# A minibinder for an Actinoplanes UspA domain

The target is a UspA domain-containing protein from Actinoplanes, or possibly one domain of it.

Target sequence: MRAIATIEPPVTSVGNASPVVLAAIDDDAHCAAVLACSSAEAARLGLPLRVVHVWSERHIGRYGASGCTADSDRLLSRSVYDNLAADVAKTVERQILHDDDPARALRALSQTAAVLVVGAGSGDDMGETTRRLAGRTRCRLIVVPAAGGKPA

The binder is an 89-residue miniprotein, starting from this sequence: MSFRIYSYERDGRPRFRVRLDYSDEEEEEEEEEEPEEPVMELIGPEGEIEISRNRRGRYRATLEGRPENLPKLLRKARELLRLLLELEQ

Structure prediction before any mutation:
């Protein structure tokens, strides 16, 4: 497995009343690794896990006619229950957010998170979303590579 | 911003539904004809929050859950609405 990168926020965050560990997933090879990492981090910190998928209207016409909300619900439910133990999956908050700029959206959501966990993206350049997040989150950012490039 | 709370029962369990109308226009009662686009959904063990926006940019949040979770769900919904308003700017 390639190294997991941890990026500190520019300033020490002030205490939030009830922060979560926030995991951002997409329908790609990073999903299992992101969920494993974020679940372990949530357990270590004693904090709830929230899993978010951000979808963009720019892709809605390419993926389906019925709308991305239903597809996003399906993605989140399958991802959480396929990759986490059932007793853990039952405790997870699932979140869908529509925004054409995922990095902007995730930066905003990080204001109420203790840790944001994201995938590195396709290729080795930390992905465009992750690159735009580095140094700009309001909480610690953990970047997870795909499961060693041998998913299966 | 206004609050309306409805109580009901689903599958033998007491539930609540809260509608939060977050608008800079303070004239409307509910208008069923306006199409609403889903913007955000949060589903967890404490309940569910759905936020939609009509074509005029008005947000509506619907919260569903057990009565003992209402205060926490309201705090989460207000926080999420604030974040959405920040994203528009």

The site comprises a target strand running from Glu93 to Asp99, neighbouring Arg50, and a helical surface from Arg104 to Thr112. The binder's third strand pairs with the target strand, while its helix lies against the helical surface. All structures and effects described here are model predictions, plausible but not verified by experiment.

## Trial 1: L42I/L84G/E86T/L87W

The predicted interaction suffers greatly with L42I/L84G/E86T/L87W. In the starting binder, Leu42 rests against the target's Arg50, Glu93 and Gln95, Leu84 grazes Leu97, Glu86 hydrogen-bonds to Gln111, and Leu87 covers Arg104, Ala105 and Ala108. The variant cannot be placed reliably, so its contacts are unknown. Tryptophan may crowd the target helix, and glycine may loosen the binder's own.

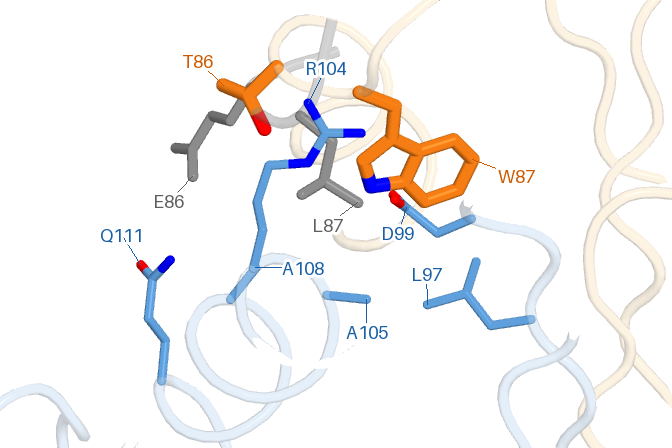
L87W and E86T, overlaid on the earlier pose near target Arg104, Ala108 and Gln111, with old side chains gray, new ones orange and target residues blue. These views use one predicted model apiece and draw its polar contacts as dashes; only those that persist from model to model count as bonds in the text.

## Trial 2: V39Y/L42A

The binder bearing V39Y/L42A is predicted to engage the target far less tightly than the starting design does. Binder Val39 pairs with target His98 through the backbone, which tyrosine could also do, whereas alanine lacks the reach of Leu42. Lost packing is plausible, but no dependable pose emerges to confirm it.

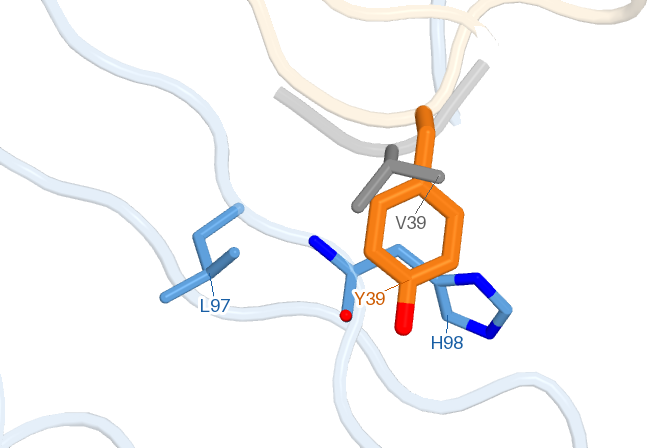
V39Y, overlaid on the earlier pose beside target Leu97 and His98.

## Trial 3: V39M/L84F

Versus the starting design, V39M/L84F is probably the weaker binder. The binder's Met39 keeps the backbone bond to target His98, and Phe84 makes fuller contact with target Leu97 than leucine did. Binder Glu41 also loses its like-charge approach to target Asp73. These apparently favorable contacts do not explain the decline.

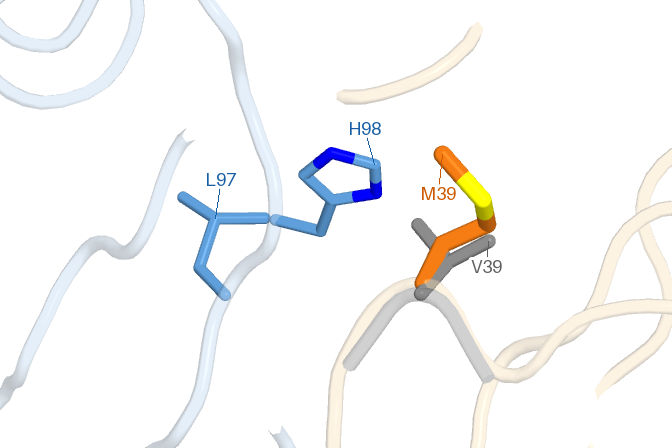
V39M beside target Leu97 and His98.

## Trial 4: P38M/V39I/L42G/L87A

For P38M/V39I/L42G/L87A, predicted binding is sharply down. The binder's Pro38 lightly brushes target Trp55, Thr69 and His98, and Val39 contributes a backbone bond. The other changes strip hydrophobic bulk from both the binder's strand and its helix, and glycine makes the strand more flexible. Either effect could matter, though the variant's position is too uncertain to tell.

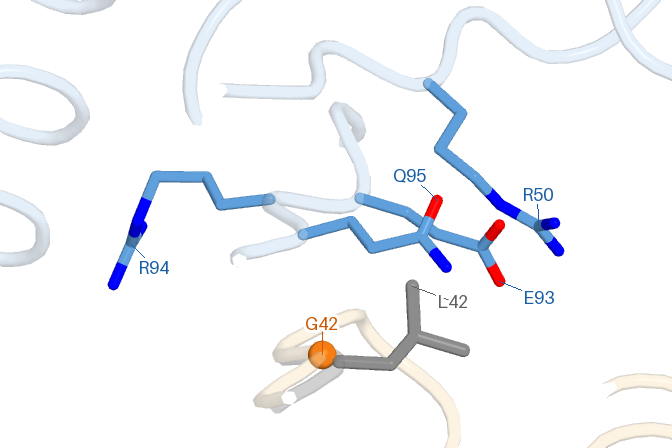
L42G, overlaid on the earlier pose near target Arg50, Glu93 and Gln95.

## Trial 5: L80I/E86V

The modelled interaction suffers with L80I/E86V. Binder Ile80 only skims target Gln95, as leucine did, while Val86 cannot make the hydrogen bond that Glu86 made to target Gln111. That loss may contribute, as may placing two beta-branched residues, which suit helices less well, in the binder's helix.

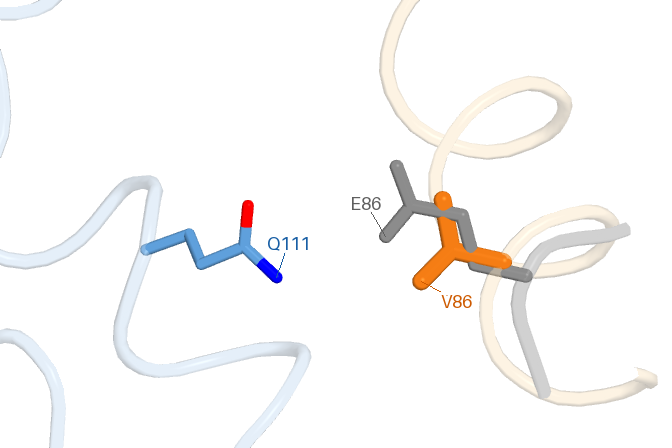
E86V beside target Gln111.

## Trial 6: M40I/E41Q/E79L/L87D

With M40I/E41Q/E79L/L87D, the binder is expected to hold the target less tightly than the starting design does. Its Ile40 and Leu79 keep the old contacts, and Gln41 removes the like-charge pairing with target Asp73. Binder Asp87 gains a salt bridge to target Arg104, but approaches the negative Asp99 and gives up Ala105 and Ala108. The bond from binder Glu86 to target Gln111 also disappears. A salt bridge may be poor compensation for leucine's hydrophobic cover.

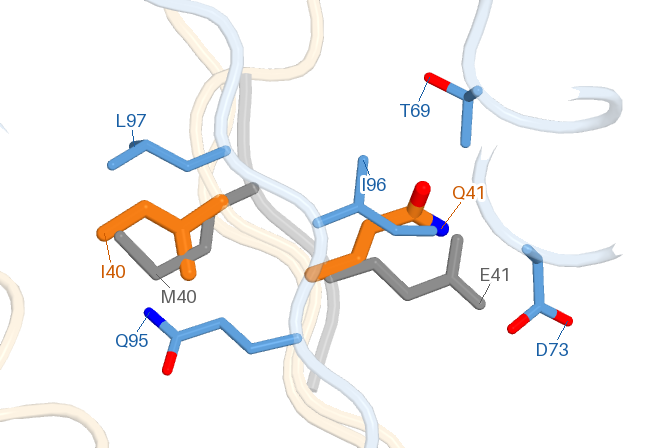
E41Q and M40I near target Asp73, Gln95, Ile96 and Leu97.

## Trial 7: F3M/L80H

Versus the starting design, F3M/L80H is probably the stronger binder. Binder position 3 has no steady target contact before or after. At position 80, histidine turns leucine's glancing contact with target Gln95 into a hydrogen bond, its ring nitrogens being natural partners for an amide. This is the likelier source of the gain, although neither change is tested alone. Both are carried forward in the best design so far.

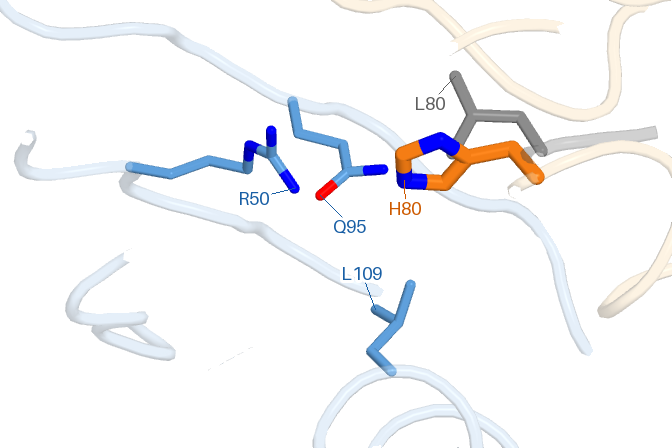
L80H near target Arg50, Gln95 and Leu109.

## Trial 8: E37F/L42V/K76Q/L84R

For E37F/L42V/K76Q/L84R, computed binding falls far below that of the best design so far. The binder's shorter Val42 no longer reaches target Arg50, Gln76 loses lysine's salt bridge to target Glu93, and His80 loses its bond to target Gln95. Binder Arg84 pairs with target Asp99 but sits near the positive Arg104, and Phe37 finds no lasting partner. The clustered losses suggest a poorer fit against the target strand.

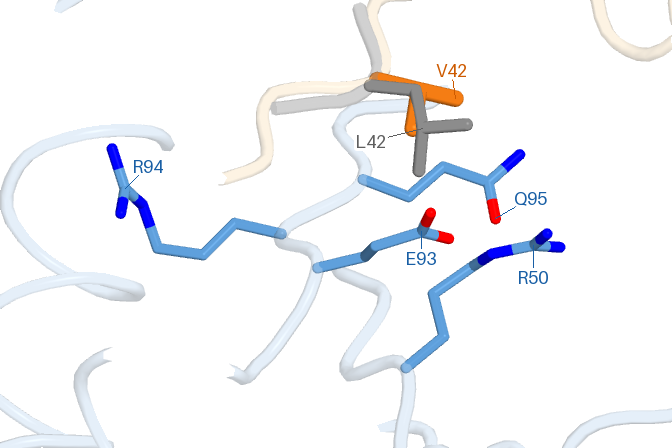
L42V near target Arg50, Glu93 and Gln95.

## Trial 9: M40F/R55V

The predicted interaction suffers badly with M40F/R55V. Binder Phe40 lies against target Gln95 and Leu97, as methionine did, and Val39 gains contact with target His98. Binder position 55, in a loop, has no steady target contact either way. The contacts leave this large drop unexplained.

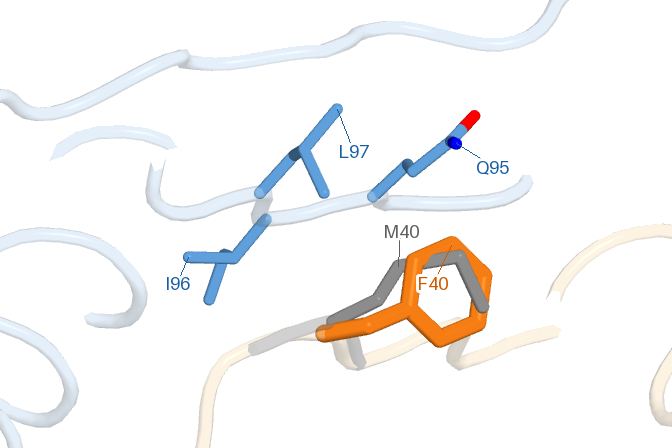
M40F beside target Gln95, Ile96 and Leu97.

## Trial 10: L42W/E46N/E79H/H80T

The binder bearing L42W/E46N/E79H/H80T is predicted to bind much less tightly than the best design so far. Replacing its Glu46 removes a negative charge near target Glu93, but the other changes alter Leu42's packing, Glu79's contact with target Thr112 and His80's bond to target Gln95. Threonine may be too short to preserve that bond, although the model finds no trustworthy arrangement.

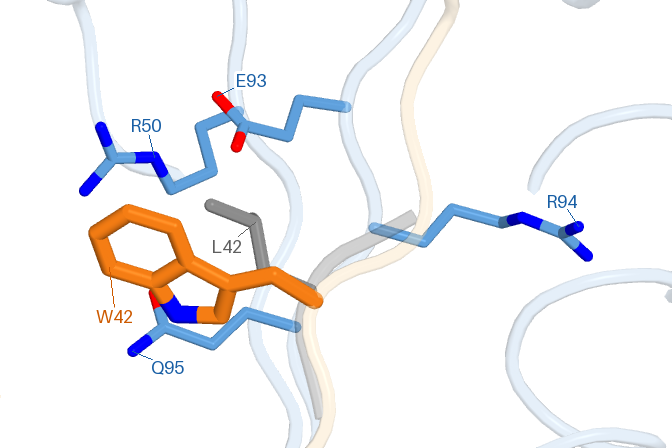
L42W, overlaid on the earlier pose near target Arg50, Glu93 and Gln95.

## Trial 11: M40Y/R82A

Versus the best design so far, M40Y/R82A is probably the weaker binder. Its Tyr40 keeps methionine's contacts and adds a hydrogen bond to target Gln95, while Glu41 and Ile43 gain packing against target Thr69 and Arg94. On the binder's helix, Ala82 loses arginine's faint contact with target Gln111, and Leu83 parts from target Leu109. An aromatic ring at position 40 may fit at the helix's expense, though both aromatic variants carry another change.

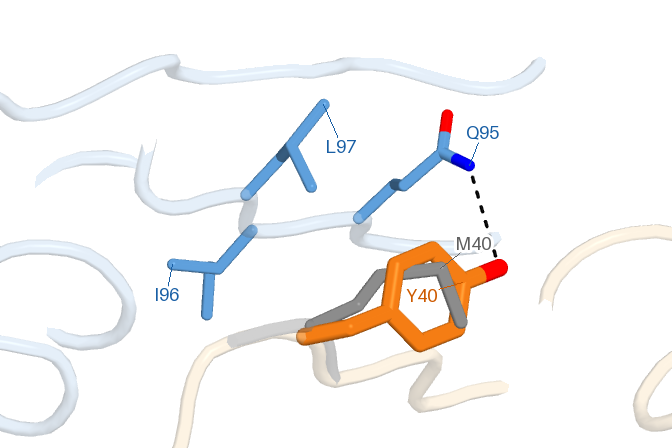
M40Y beside target Gln95, Ile96 and Leu97.

## Trial 12: L42R/L87F

For L42R/L87F, predicted binding is steeply down, and the complex has no reliable geometry. Binder Arg42 would put a positive charge near target Arg50, albeit also near Glu93. Binder Phe87 would set a rigid ring where leucine fits against target Arg104 and Ala108. Either could be responsible.

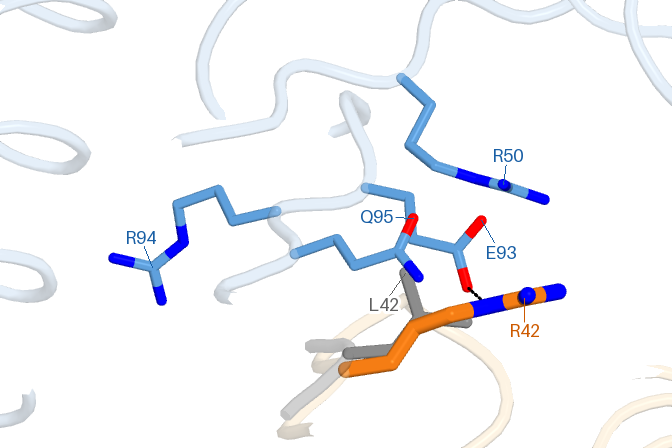
L42R, overlaid on the earlier pose near target Arg50, Glu93 and Gln95.

## Trial 13: L42H/E86S

The computed interaction suffers severely with L42H/E86S. Of leucine's target partners, binder His42 retains Glu93 but loses Arg50 and Gln95, and binder His80 again loses its bond to Gln95. Binder Ser86 drops what is by now only a marginal contact with target Gln111. The disturbance around position 42 therefore seems the likelier cause.

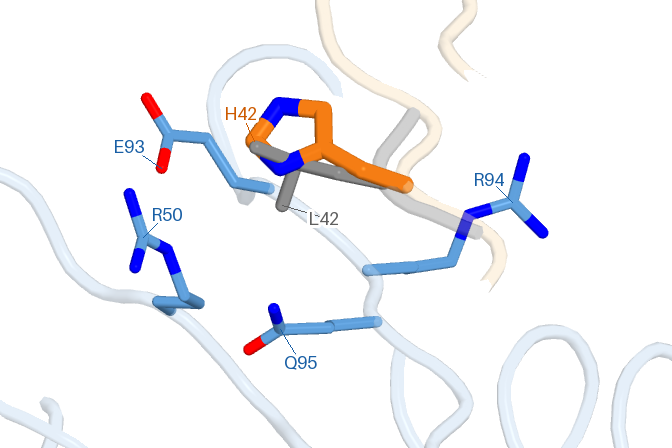
L42H near target Arg50, Glu93 and Gln95.

## Trial 14: E41D/L70I/R75L/R78L

The binder bearing E41D/L70I/R75L/R78L is predicted to engage the target more tightly than the best design so far does. Its Asp41 keeps the backbone bond to target Ile96 and nestles against that residue. Being shorter than glutamate, it also avoids the close approach to target Asp73. Reduced repulsion may help, though similar relief did not rescue trials 3 and 6. The helix changes make no steady target contacts but could act through the binder's fold. All four are carried forward.

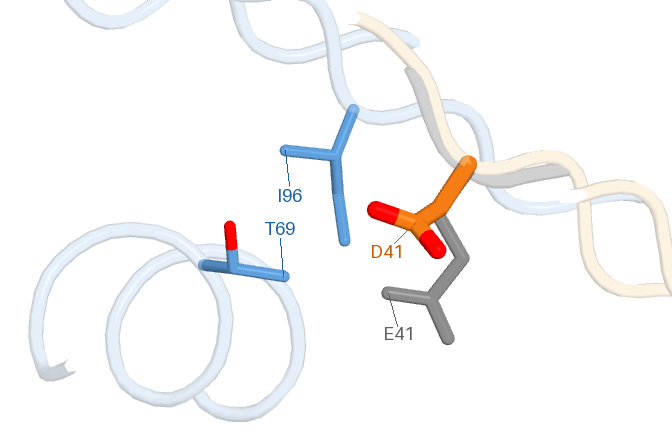
E41D beside target Thr69 and Ile96.

## Trial 15: L42Q/I43Y/K76W/H80Q

Versus the new best design so far, L42Q/I43Y/K76W/H80Q is probably a far weaker binder. Binder Tyr43 could in principle keep isoleucine's backbone bond to target Arg94. However, the binder side chains facing target Arg50, Glu93 and Gln95 are replaced together, making position 42 polar and position 76 bulky and uncharged. With no credible pose, their effects cannot be separated.

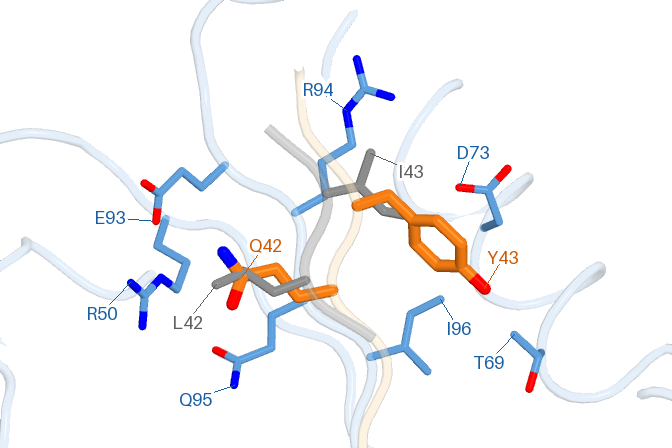
L42Q and I43Y, overlaid on the earlier pose near target Arg50, Glu93, Arg94 and Gln95.

## Trial 16: D41S/L42W/I43W/E46K

For D41S/L42W/I43W/E46K, predicted binding is about level with the best design so far, which stays in place. Binder Trp42 lies against target Arg50 and hydrogen-bonds to Glu93, though it loses Gln95. Binder Trp43 keeps its backbone bond and spreads over target Asp73, Arg94 and Ile96. The binder's Ser41 retains only its backbone bond, and Lys46 removes the like-charge pairing with target Glu93. Gains and losses may cancel. Tryptophan at position 42 thus appears tolerable here, despite trial 10.

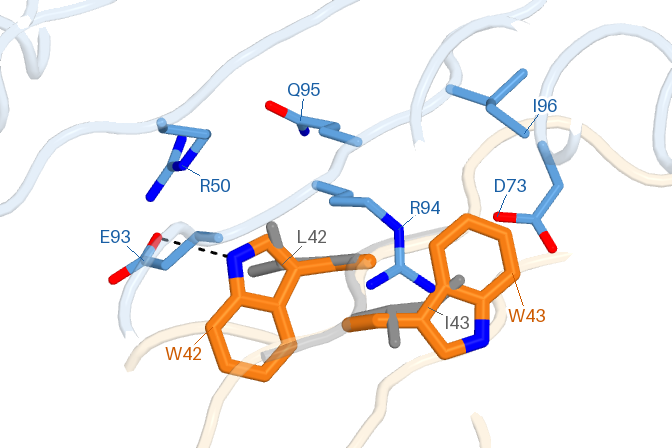
L42W and I43W near target Arg50, Asp73, Glu93, Arg94 and Ile96.

## Trial 17: V39M/D41H/I43F/P45Q

The modelled interaction is essentially unaffected by V39M/D41H/I43F/P45Q, and the changes are not kept. Binder positions 39, 41 and 43 preserve their backbone bonds, which may explain the tolerance. The binder's Phe43 adds packing against target Arg94, and Gln45 touches target Lys90 as well as Thr91, without net benefit. The recurrence of V39M hints that L84F was the liability in trial 3.

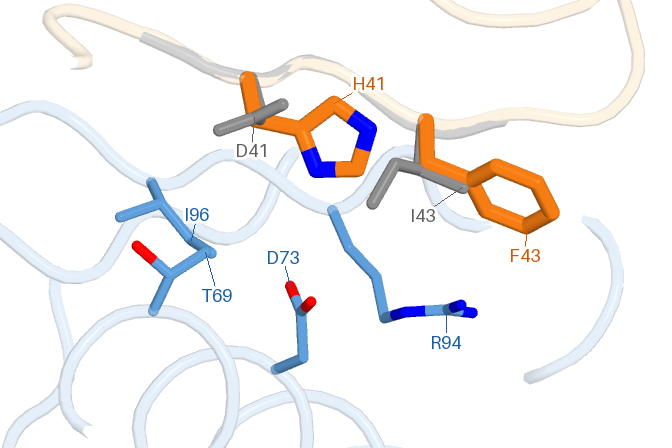
D41H and I43F near target Thr69, Asp73, Arg94 and Ile96.

## Trial 18: L75R/K76T

The binder bearing L75R/K76T is expected to bind about as tightly as the best design so far, and does not replace it. Its restored Arg75 just brushes target Ser18. Binder Thr76 gives up both the salt bridge to target Glu93 and the like-charge approach to Arg50, so attraction and repulsion may have been offsetting each other. Binder Leu42 also loses contact with Glu93, at no evident cost.

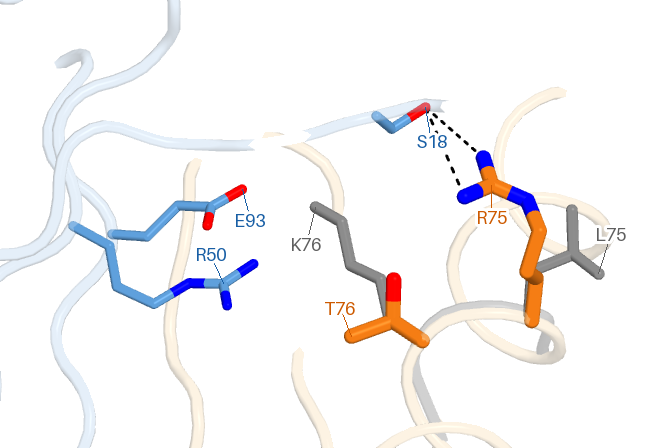
K76T and L75R near target Ser18, Arg50 and Glu93.

## What this target wants from a binder

The best design overall is that of trial 14, carrying F3M/E41D/L70I/R75L/R78L/L80H. It is predicted to bind better than the starting design, with a confidently modelled interface.

Final sequence: MSMRIYSYERDGRPRFRVRLDYSDEEEEEEEEEEPEEPVMDLIGPEGEIEISRNRRGRYRATLEGRPENIPKLLLKALEHLRLLLELEQ

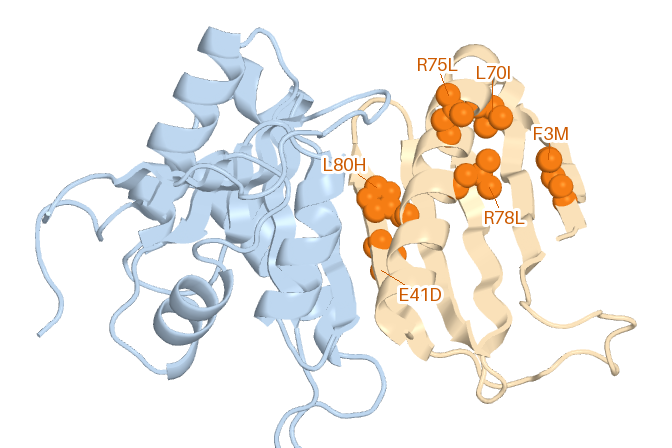
The final complex, with the target pale blue, the binder pale orange and side chains that differ from the start as orange spheres.

The predictions favor an intact strand pairing, with binder positions 39, 41 and 43 bonded through the backbone to target His98, Ile96 and Arg94. Side chains at these positions can vary, though the shorter aspartate at 41 is preferred to a glutamate that approaches target Asp73.

Between them, the predictions favor flexible methionine at binder position 40, over target Gln95 and Leu97, and a substantial hydrophobic residue at 42, reaching target Arg50. Leucine is the safest choice at 42, and tryptophan is tolerated in one setting. On the binder's helix, they favor a hydrogen-bonding histidine at 80 for target Gln95, with Leu83 and Leu87 covering the target helix around Ala108. The salt bridge from binder Lys76 appears dispensable.

The changes to avoid, with the caveat that none is tested alone, are small, beta-branched or polar residues at binder position 42, aromatic rings at 40, and replacements of Leu84 or Leu87. New salt bridges from the binder's helix to target Asp99 or Arg104 bring like charges close as well, and appear only in variants predicted to bind more weakly.